Side-chain swaps in a nanobody designed against ATPase inhibitor subunit zeta

Target, ATPase inhibitor subunit zeta from an unclassified Rhizobium: MKNIKKIETTLENKFAHDEDVRFHAIMRRTRRLADWTAEQIGVDSAAYASQLADLYLGTPDDDVMAAKVRLDLNRAGIPCAHFEVRVKMVELLFAEQQAIAA

Starting nanobody (numbered sequentially, not by an antibody scheme): QVQLVESGGGLVRTGGSLRLSCAASGSISGDNVMKWYRQAPGLQREWIATIGSKGKVGYASSVEGRFTGSRENEETVYLYLNNLEPEDTAVYYCEVVDFSTDEDYWGQGTQVTVSS

The predicted pose of the binder on its target:
């Protein structure tokens, strides 16, 4: 009569899979954001990517990441508003999600 | 050529603990992230944790609070498995993503078996 346990297990497996896919996309987005930023300010891209990855792992907050990127751009003399970084982050995440779905 | 070697798996009773380790056998840059996965028979591989180069760790919700990841150095990370249950029985894998080379390396896995 009841397939509730099977339904619950199926939903839990789907949630775990979606979490994995989203986290993977976020990490790939973080690398792309790091490349885009590092190129503009003239720093090593791998080291910058490592810094952004640690920032997100410690504080998984896109506004915190955007603030970090904005600060680094501004300190290098490149004008950039917070929303401009957030728009870039959204574009990069969408691209990574599309790549994974393909 | 970099190879990852996982170790520390074994048979443990429900409620027990294990420490898994993952060590790179070759030279990798310090700008890497190391990830833990597991795969139980008949199931898809499941992401468990990601450990950043400075030791920050992100966890899957299924293991948060029971498992702890840590980084010893540029080449070595650990996964502490606590309060183990039979559902934690799986092969545990390590992956490294080296940002300097854009290379992706995987280990062979270590078996964890939790008996009731």
């Amino acid at each position: 009569m009841k397939n509730i346990k099977k339904i619950e297990t199926t939903l839990e497996n789907k949630f775990a899979h979606d979490e994995d896919v989203r986290f993977h996309a976020i990490m790939r987005r973080t690398r792309r954001l790091a490349d885009w930023t590092a190129e503009q300010i003239g720093v090593d891209s791998a080291a910058y990517a490592s810094q952004l990855a640690d920032l997100y792992l410690g504080t998984p907050d896109d506004d915190v990441m955007a603030a970090k990127v904005r600060l680094d751009l501004n300190r290098a003399g490149i004008p950039c508003a917070h929303f401009e970084v957030r728009v870039k982050m959204v574009e990069l995440l969408f691209a990574e999600q599309q790549a994974i779905a393909a | 050529q970099v190879q990852l070697v996982e170790s520390g798996g074994g048979l443990v009773r429900t409620g027990g603990s294990l420490r898994l380790s993952c060590a790179a056998s070759g030279s990798i840059s310090g700008d890497n992230v190391m990830k833990w996965y597991r795969q139980a028979p008949g199931l898809q591989r499941e992401w468990i944790a990601t450990i950043g180069s400075k030791g920050k760790v992100g966890y899957a919700s299924s293991v948060e609070g029971r498992f702890t990841g840590s980084r010893e150095n540029e080449e070595t990370v650990y996964l502490y498995l606590n309060n183990l249950e039979p559902e934690d029985t799986a092969v545990y894998y390590c992956e490294v993503v080296d940002f300097s080379t854009d290379e992706d390396y995987w280990g062979q896995g270590t078996q964890v078996t939790v008996s009731s």

All structures and outcomes here were computed, and none was confirmed by experiment.

(1) K54->L with S100->A seemed to diminish predicted affinity sharply relative to the starting design, which remained the template, the best design so far. In CDR2, K54 had lain against target D54 and made a backbone hydrogen bond to it, while S100 in CDR3 only grazed target A46. The mutant could not be placed reliably on the target, leaving the cause unresolved.

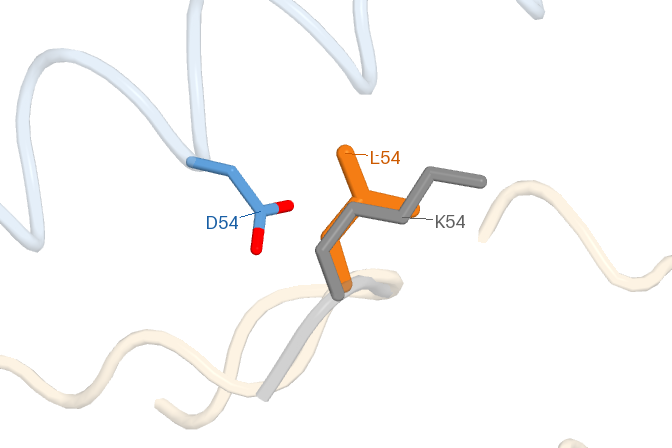
K54->L beside target D54, with the old side chain in gray, the new one in orange and target residues in blue. Here and below, any dashes link polar atoms that lie close in one sampled model; the description keeps to bonds found in a majority of the models.

(2) D31->N with F99->L was a large loss for predicted binding. D31 in CDR1 had rested on target A46, A47 and S50, near the like-charged target D44. F99 in CDR3 had covered target R31, A46, A49, S50 and A53. No dependable complex emerged. Leucine may have been too small for that patch, although the swaps were not separated.

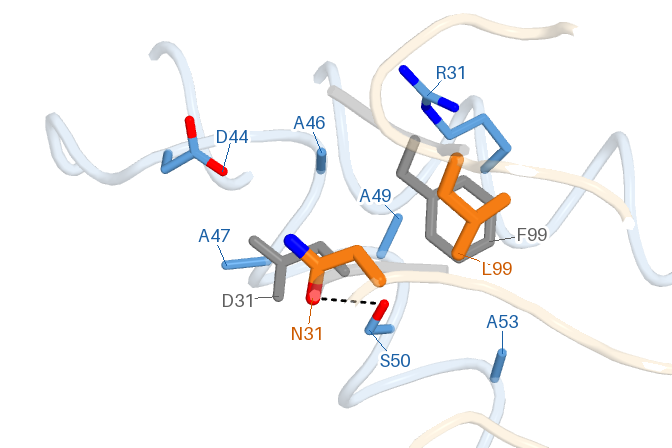
F99->L and D31->N with target R31, D44, A46, S50 and A53.

(3) The affinity computed for G55->R with G58->Y trailed far behind the template's. These CDR2 glycines had skimmed target D54 and L57, respectively, and the mutant had no credible binding geometry. Large side chains could have crowded the target helix or altered the loop.

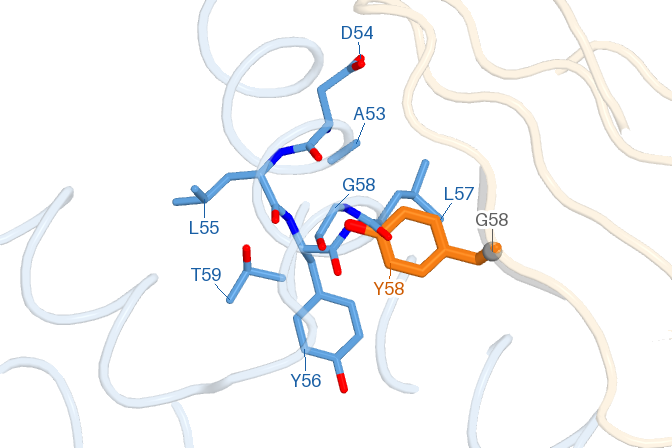
G58->Y overlaid on the template's pose, near target D54, L57 and G58.

(4) S53->T with S100->K appeared to lower modelled affinity. K100 formed a salt bridge with target D44 and leaned on target A46, and binder D31 gained a hydrogen bond to target S50. In CDR2, T53 kept serine's bond to target S50 and its backbone bond to target D54, but lost the side-chain bond to the latter. The added contacts thus did not yield a better design.

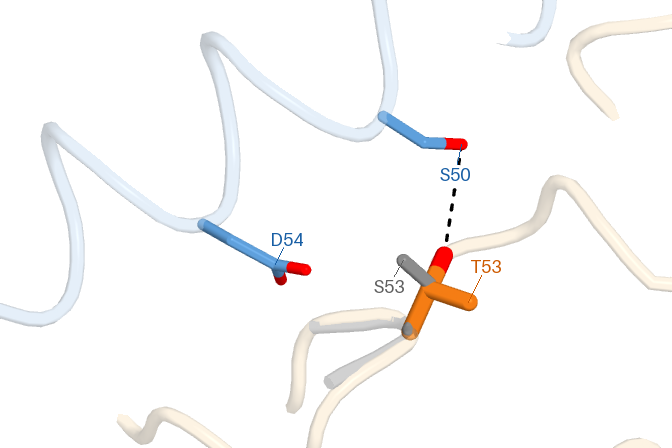
S53->T with target S50 and D54.

(5) By prediction, S53->L with K56->R was a major setback for binding. Leucine lacked the hydroxyl through which S53 had bonded to target S50 and D54. Arginine preserved the charge of K56 but changed the shape of a CDR2 side chain lying along target D54, L57 and G58. Either swap could have contributed, as no trustworthy complex was obtained.

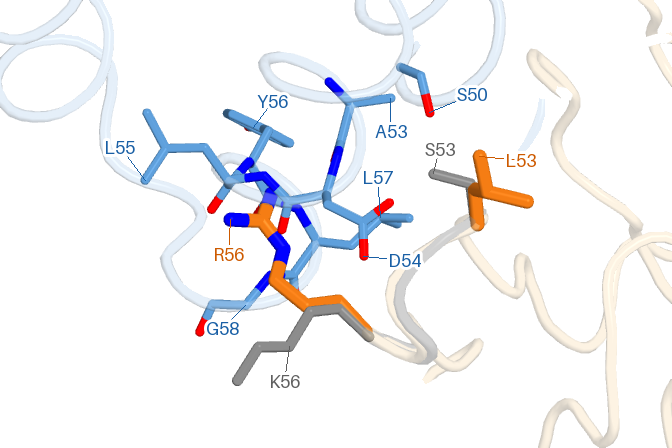
K56->R and S53->L overlaid on the template's pose, near target S50, D54, L57 and G58.

(6) The predicted affinity conferred by T50->Y with K56->F fell well short of the template's. T50 in CDR2 had sat against target F23 and L57. Although aromatic rings can suit such hydrophobic neighbors, the mutant's placement was uncertain. Phenylalanine also removed a flexible, positive side chain from beside the acidic target D54.

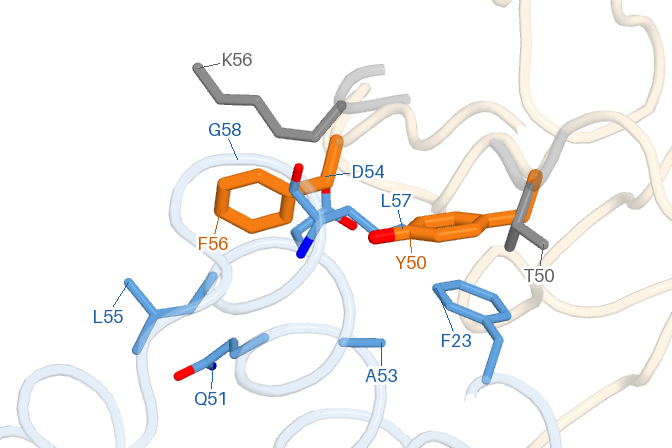
K56->F and T50->Y overlaid on the template's pose, near target F23, D54, L57 and G58.

(7) K56->G with F99->Y seemed to weaken predicted binding greatly. Glycine removed the side chain that had reached target L57 and G58, and tyrosine added a hydroxyl to a ring bordered by target A46, A49 and A53. Both changes plausibly harmed packing, but there was no reliable structure in which to check this.

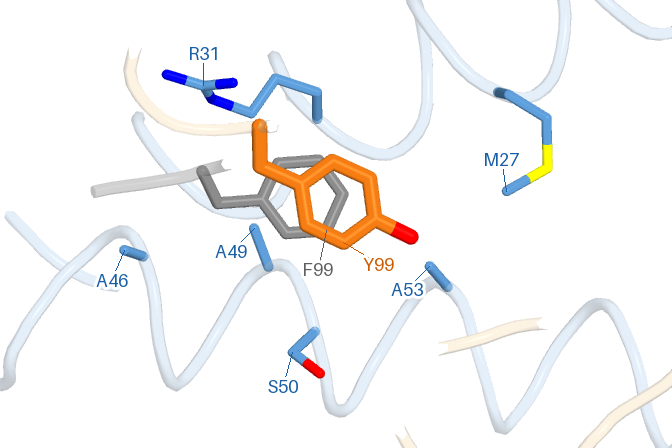
F99->Y with target M27, R31, A46, A49, S50 and A53.

(8) In the calculations, D31->S with G55->A was a heavy loss for binding. Serine removed the negative charge near target D44 but offered less surface to target A46, A47 and S50. Alanine added only a methyl group near target D54. The complex was poorly defined, possibly because the CDR2 turn needed glycine at position 55.

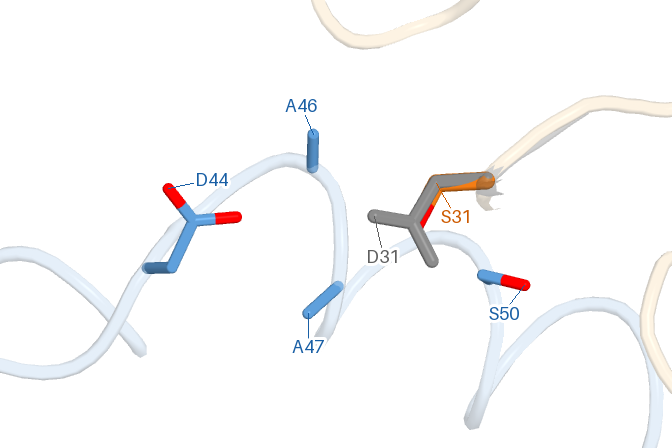
D31->S overlaid on the template's pose, near target D44, A46, A47 and S50.

(9) The affinity expected from G52->K with K54->R lay far below the template's. G52 in CDR2 had passed close to target D54 and L57. Both new residues could in principle pair with an aspartate, yet no convincing complex formed. There may have been no room for a long side chain at position 52.

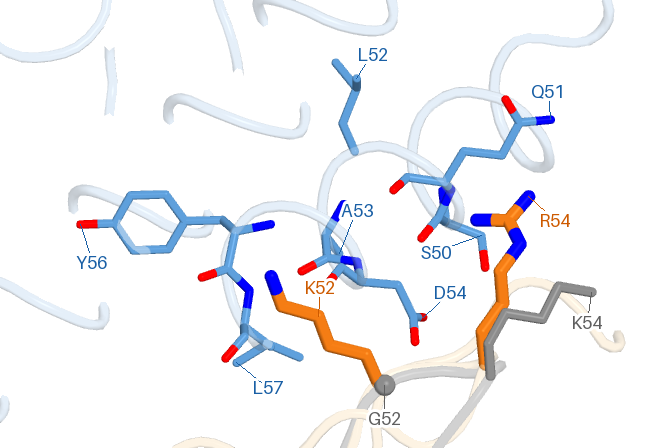
G52->K and K54->R overlaid on the template's pose, near target S50, A53, D54 and L57.

(10) D31->N with V33->L appeared to enhance predicted affinity, and this mutant became the template. N31 kept the packing on target A46, A47 and S50 without placing a negative charge near target D44. Also in CDR1, L33 lightly touched target M27, A53 and L57, where valine had reached only A53. Reduced repulsion and fuller hydrophobic coverage were both plausible causes. The result also cast suspicion on F99->L in mutant 2, which shared D31->N.

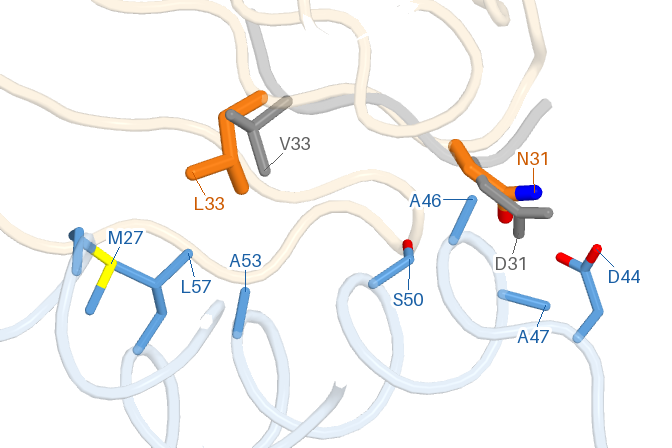
D31->N and V33->L with target M27, D44, A46, S50, A53 and L57.

(11) K35->L with K56->R was a steep loss for modelled binding against the new template. K35, at the end of CDR1, had only brushed target H24, and the mutant adopted no dependable position. Every mutant replacing K56 had now fared badly, which suggested a preference for lysine, although each carried a second swap.

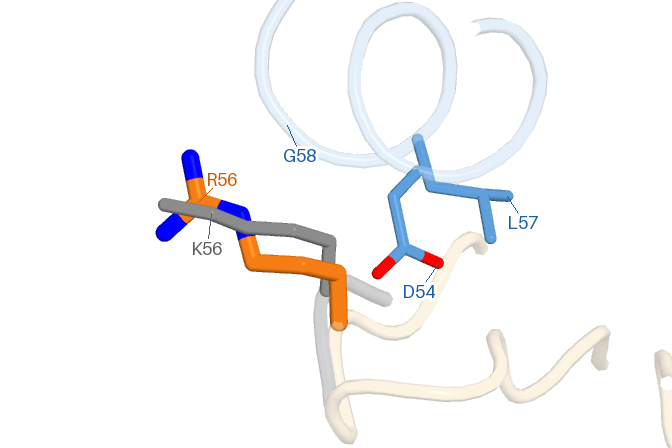
K56->R with target D54, L57 and G58.

(12) The computed affinity of L33->V with V57->M was much poorer than the template's. The reversion shortened the side chain that reached target M27 and L57, while methionine lengthened a CDR2 residue at the edge of target L57. No clear binding mode remained. Because the starting design had accommodated valine at position 33, V57->M was the likelier cause.

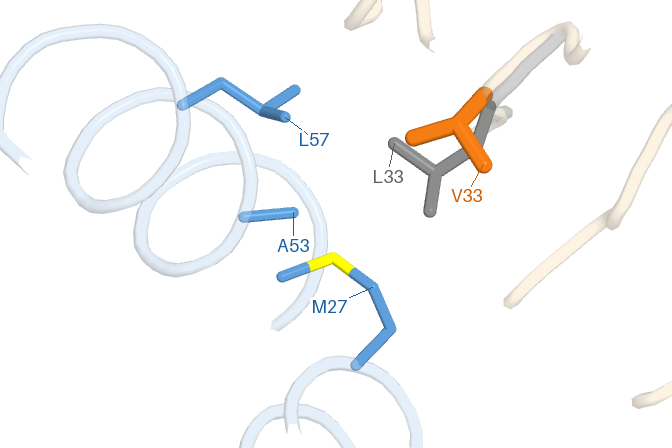
L33->V overlaid on the template's pose, near target M27, A53 and L57.

(13) T50->Y with G58->D seemed to reduce predicted affinity. Y50 stayed on target F23 and L57 and added a hydrogen bond to target D20, while D58 skirted target F23 and L57. Binder L33 settled onto target M27, and framework Q44 and R45 gained backbone bonds to target N13 and H17. However, binder W47 left target F23, and K56 lost its packing and backbone bond with target D54. The nanobody had apparently shifted, trading central contacts for peripheral ones.

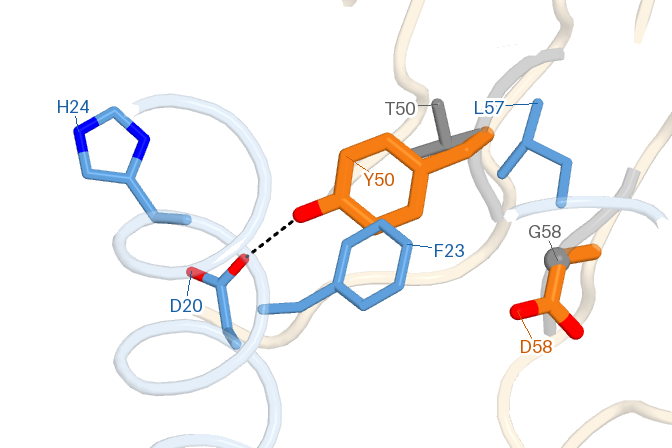
T50->Y and G58->D with target D20, F23, H24 and L57.

(14) As modelled, N31->T with V57->F was a severe loss for binding. Threonine put a branched side chain against target A46, A47 and S50, and phenylalanine added bulk near target L57. The mutant's orientation was unreliable. Together with mutant 12, this hinted that binder position 57 tolerated enlargement poorly.

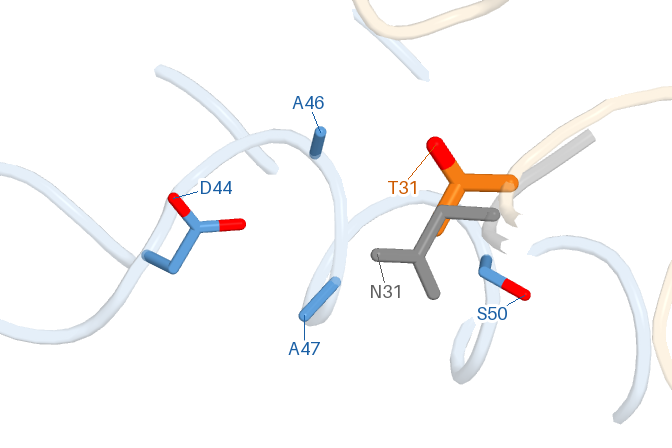
N31->T with target D44, A46, A47 and S50.

(15) The predicted affinity conferred by K54->N with F99->W trailed the template's. N54 added a side-chain hydrogen bond to target D54, but binder S53 lost its side-chain bond and K56 its backbone bond to that residue. W99 retained most of phenylalanine's contacts but no longer packed on target A53, while binder L33 moved against target M27. The larger ring may have fitted less well and displaced CDR2.

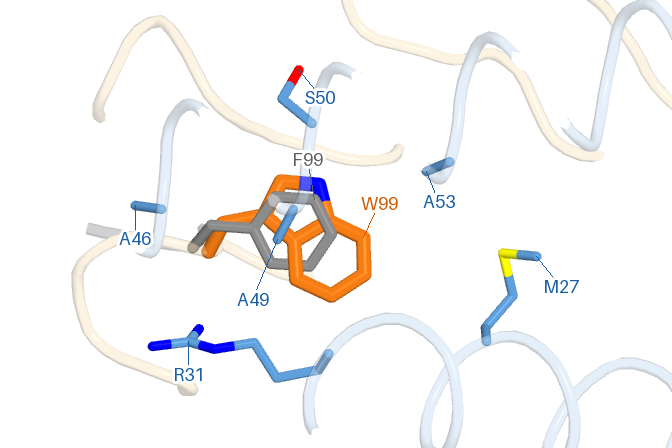
F99->W with target M27, R31, A46, A49, S50 and A53.

(16) G52->I with Y59->R appeared to cut computed affinity drastically. Y59 in CDR2 had made only glancing contact with target E19. Arginine offered that residue an opposite charge, but no credible complex resulted. As in mutant 9, a side chain at position 52 may have obstructed the approach to target D54 and L57.

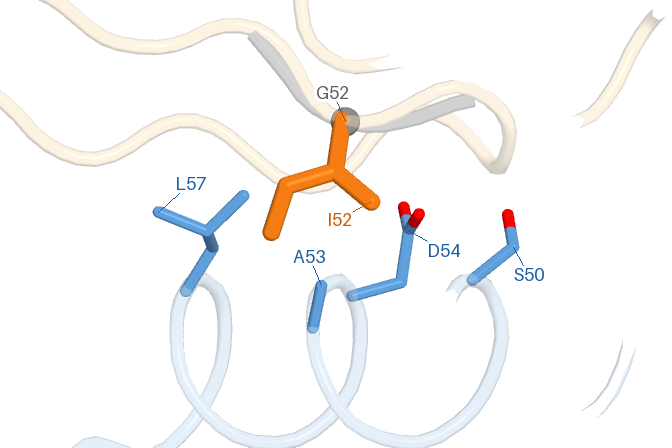
G52->I overlaid on the template's pose, near target S50, A53, D54 and L57.

(17) K54->L with D104->S was a gain for predicted binding, and both swaps were kept. L54 preserved the packing and backbone bond with target D54, so lysine's charge was evidently dispensable. Binder G55 gained a backbone bond to target D54 and N31 a hydrogen bond to target S50, although S53 lost its side-chain bond to target D54. Neither residue at CDR3 position 104 made steady contact, so any effect there was presumably indirect. K54->L had also appeared in mutant 1, so its outcome apparently depended on the accompanying swaps.

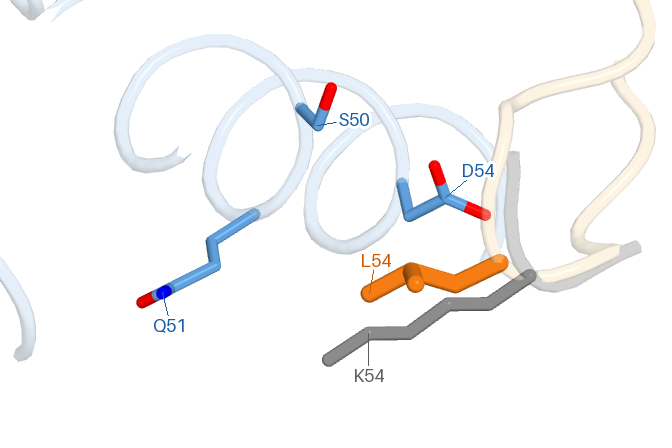
K54->L with target S50, Q51 and D54.

The best design overall was mutant 17, carrying D31->N, V33->L, K54->L and D104->S. Its predicted binding was far better than the starting design's, although its modelled interface was only moderately certain.

Final nanobody: QVQLVESGGGLVRTGGSLRLSCAASGSISGNNLMKWYRQAPGLQREWIATIGSLGKVGYASSVEGRFTGSRENEETVYLYLNNLEPEDTAVYYCEVVDFSTDESYWGQGTQVTVSS

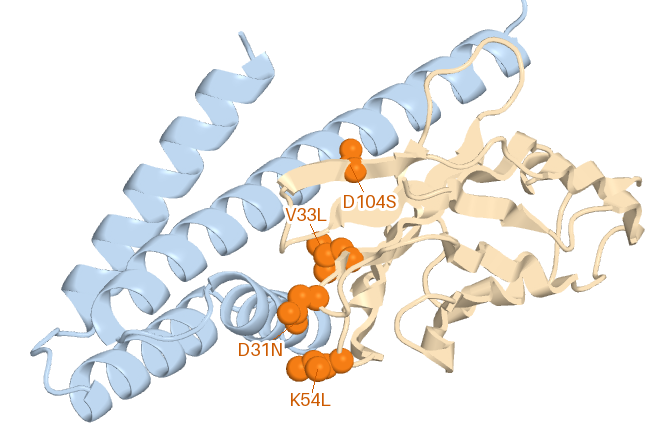
The final complex, with the target in pale blue, the binder in pale orange and side chains differing from the start as orange spheres.

The predictions favored a binder that held a largely helical site in three places. First, CDR2 residues 53 to 56 made backbone hydrogen bonds to target D54, with serine at 53 also bonding to target S50, leucine at 54, and lysine at 56 lying along target L57 and G58. Second, phenylalanine at binder 99 covered target R31, A46, A49, S50 and A53, beside a salt bridge from binder D102 to target R31. Nearby, the favored CDR1 combined a neutral asparagine at 31, close to target D44, with leucine at 33. Third, binder W47 and T50 packed on target F23, with S61 bonding to target E19 and framework L43 and E46 resting on target N13 and A16.

The predictions disfavored mutants that replaced binder K56 or F99, enlarged T50, S53 or V57, or added side chains at G52, G55 or G58, although paired swaps made each assignment tentative. They also gave no support to adding salt bridges or hydrogen bonds at the expense of the existing fit around target D54 and F23.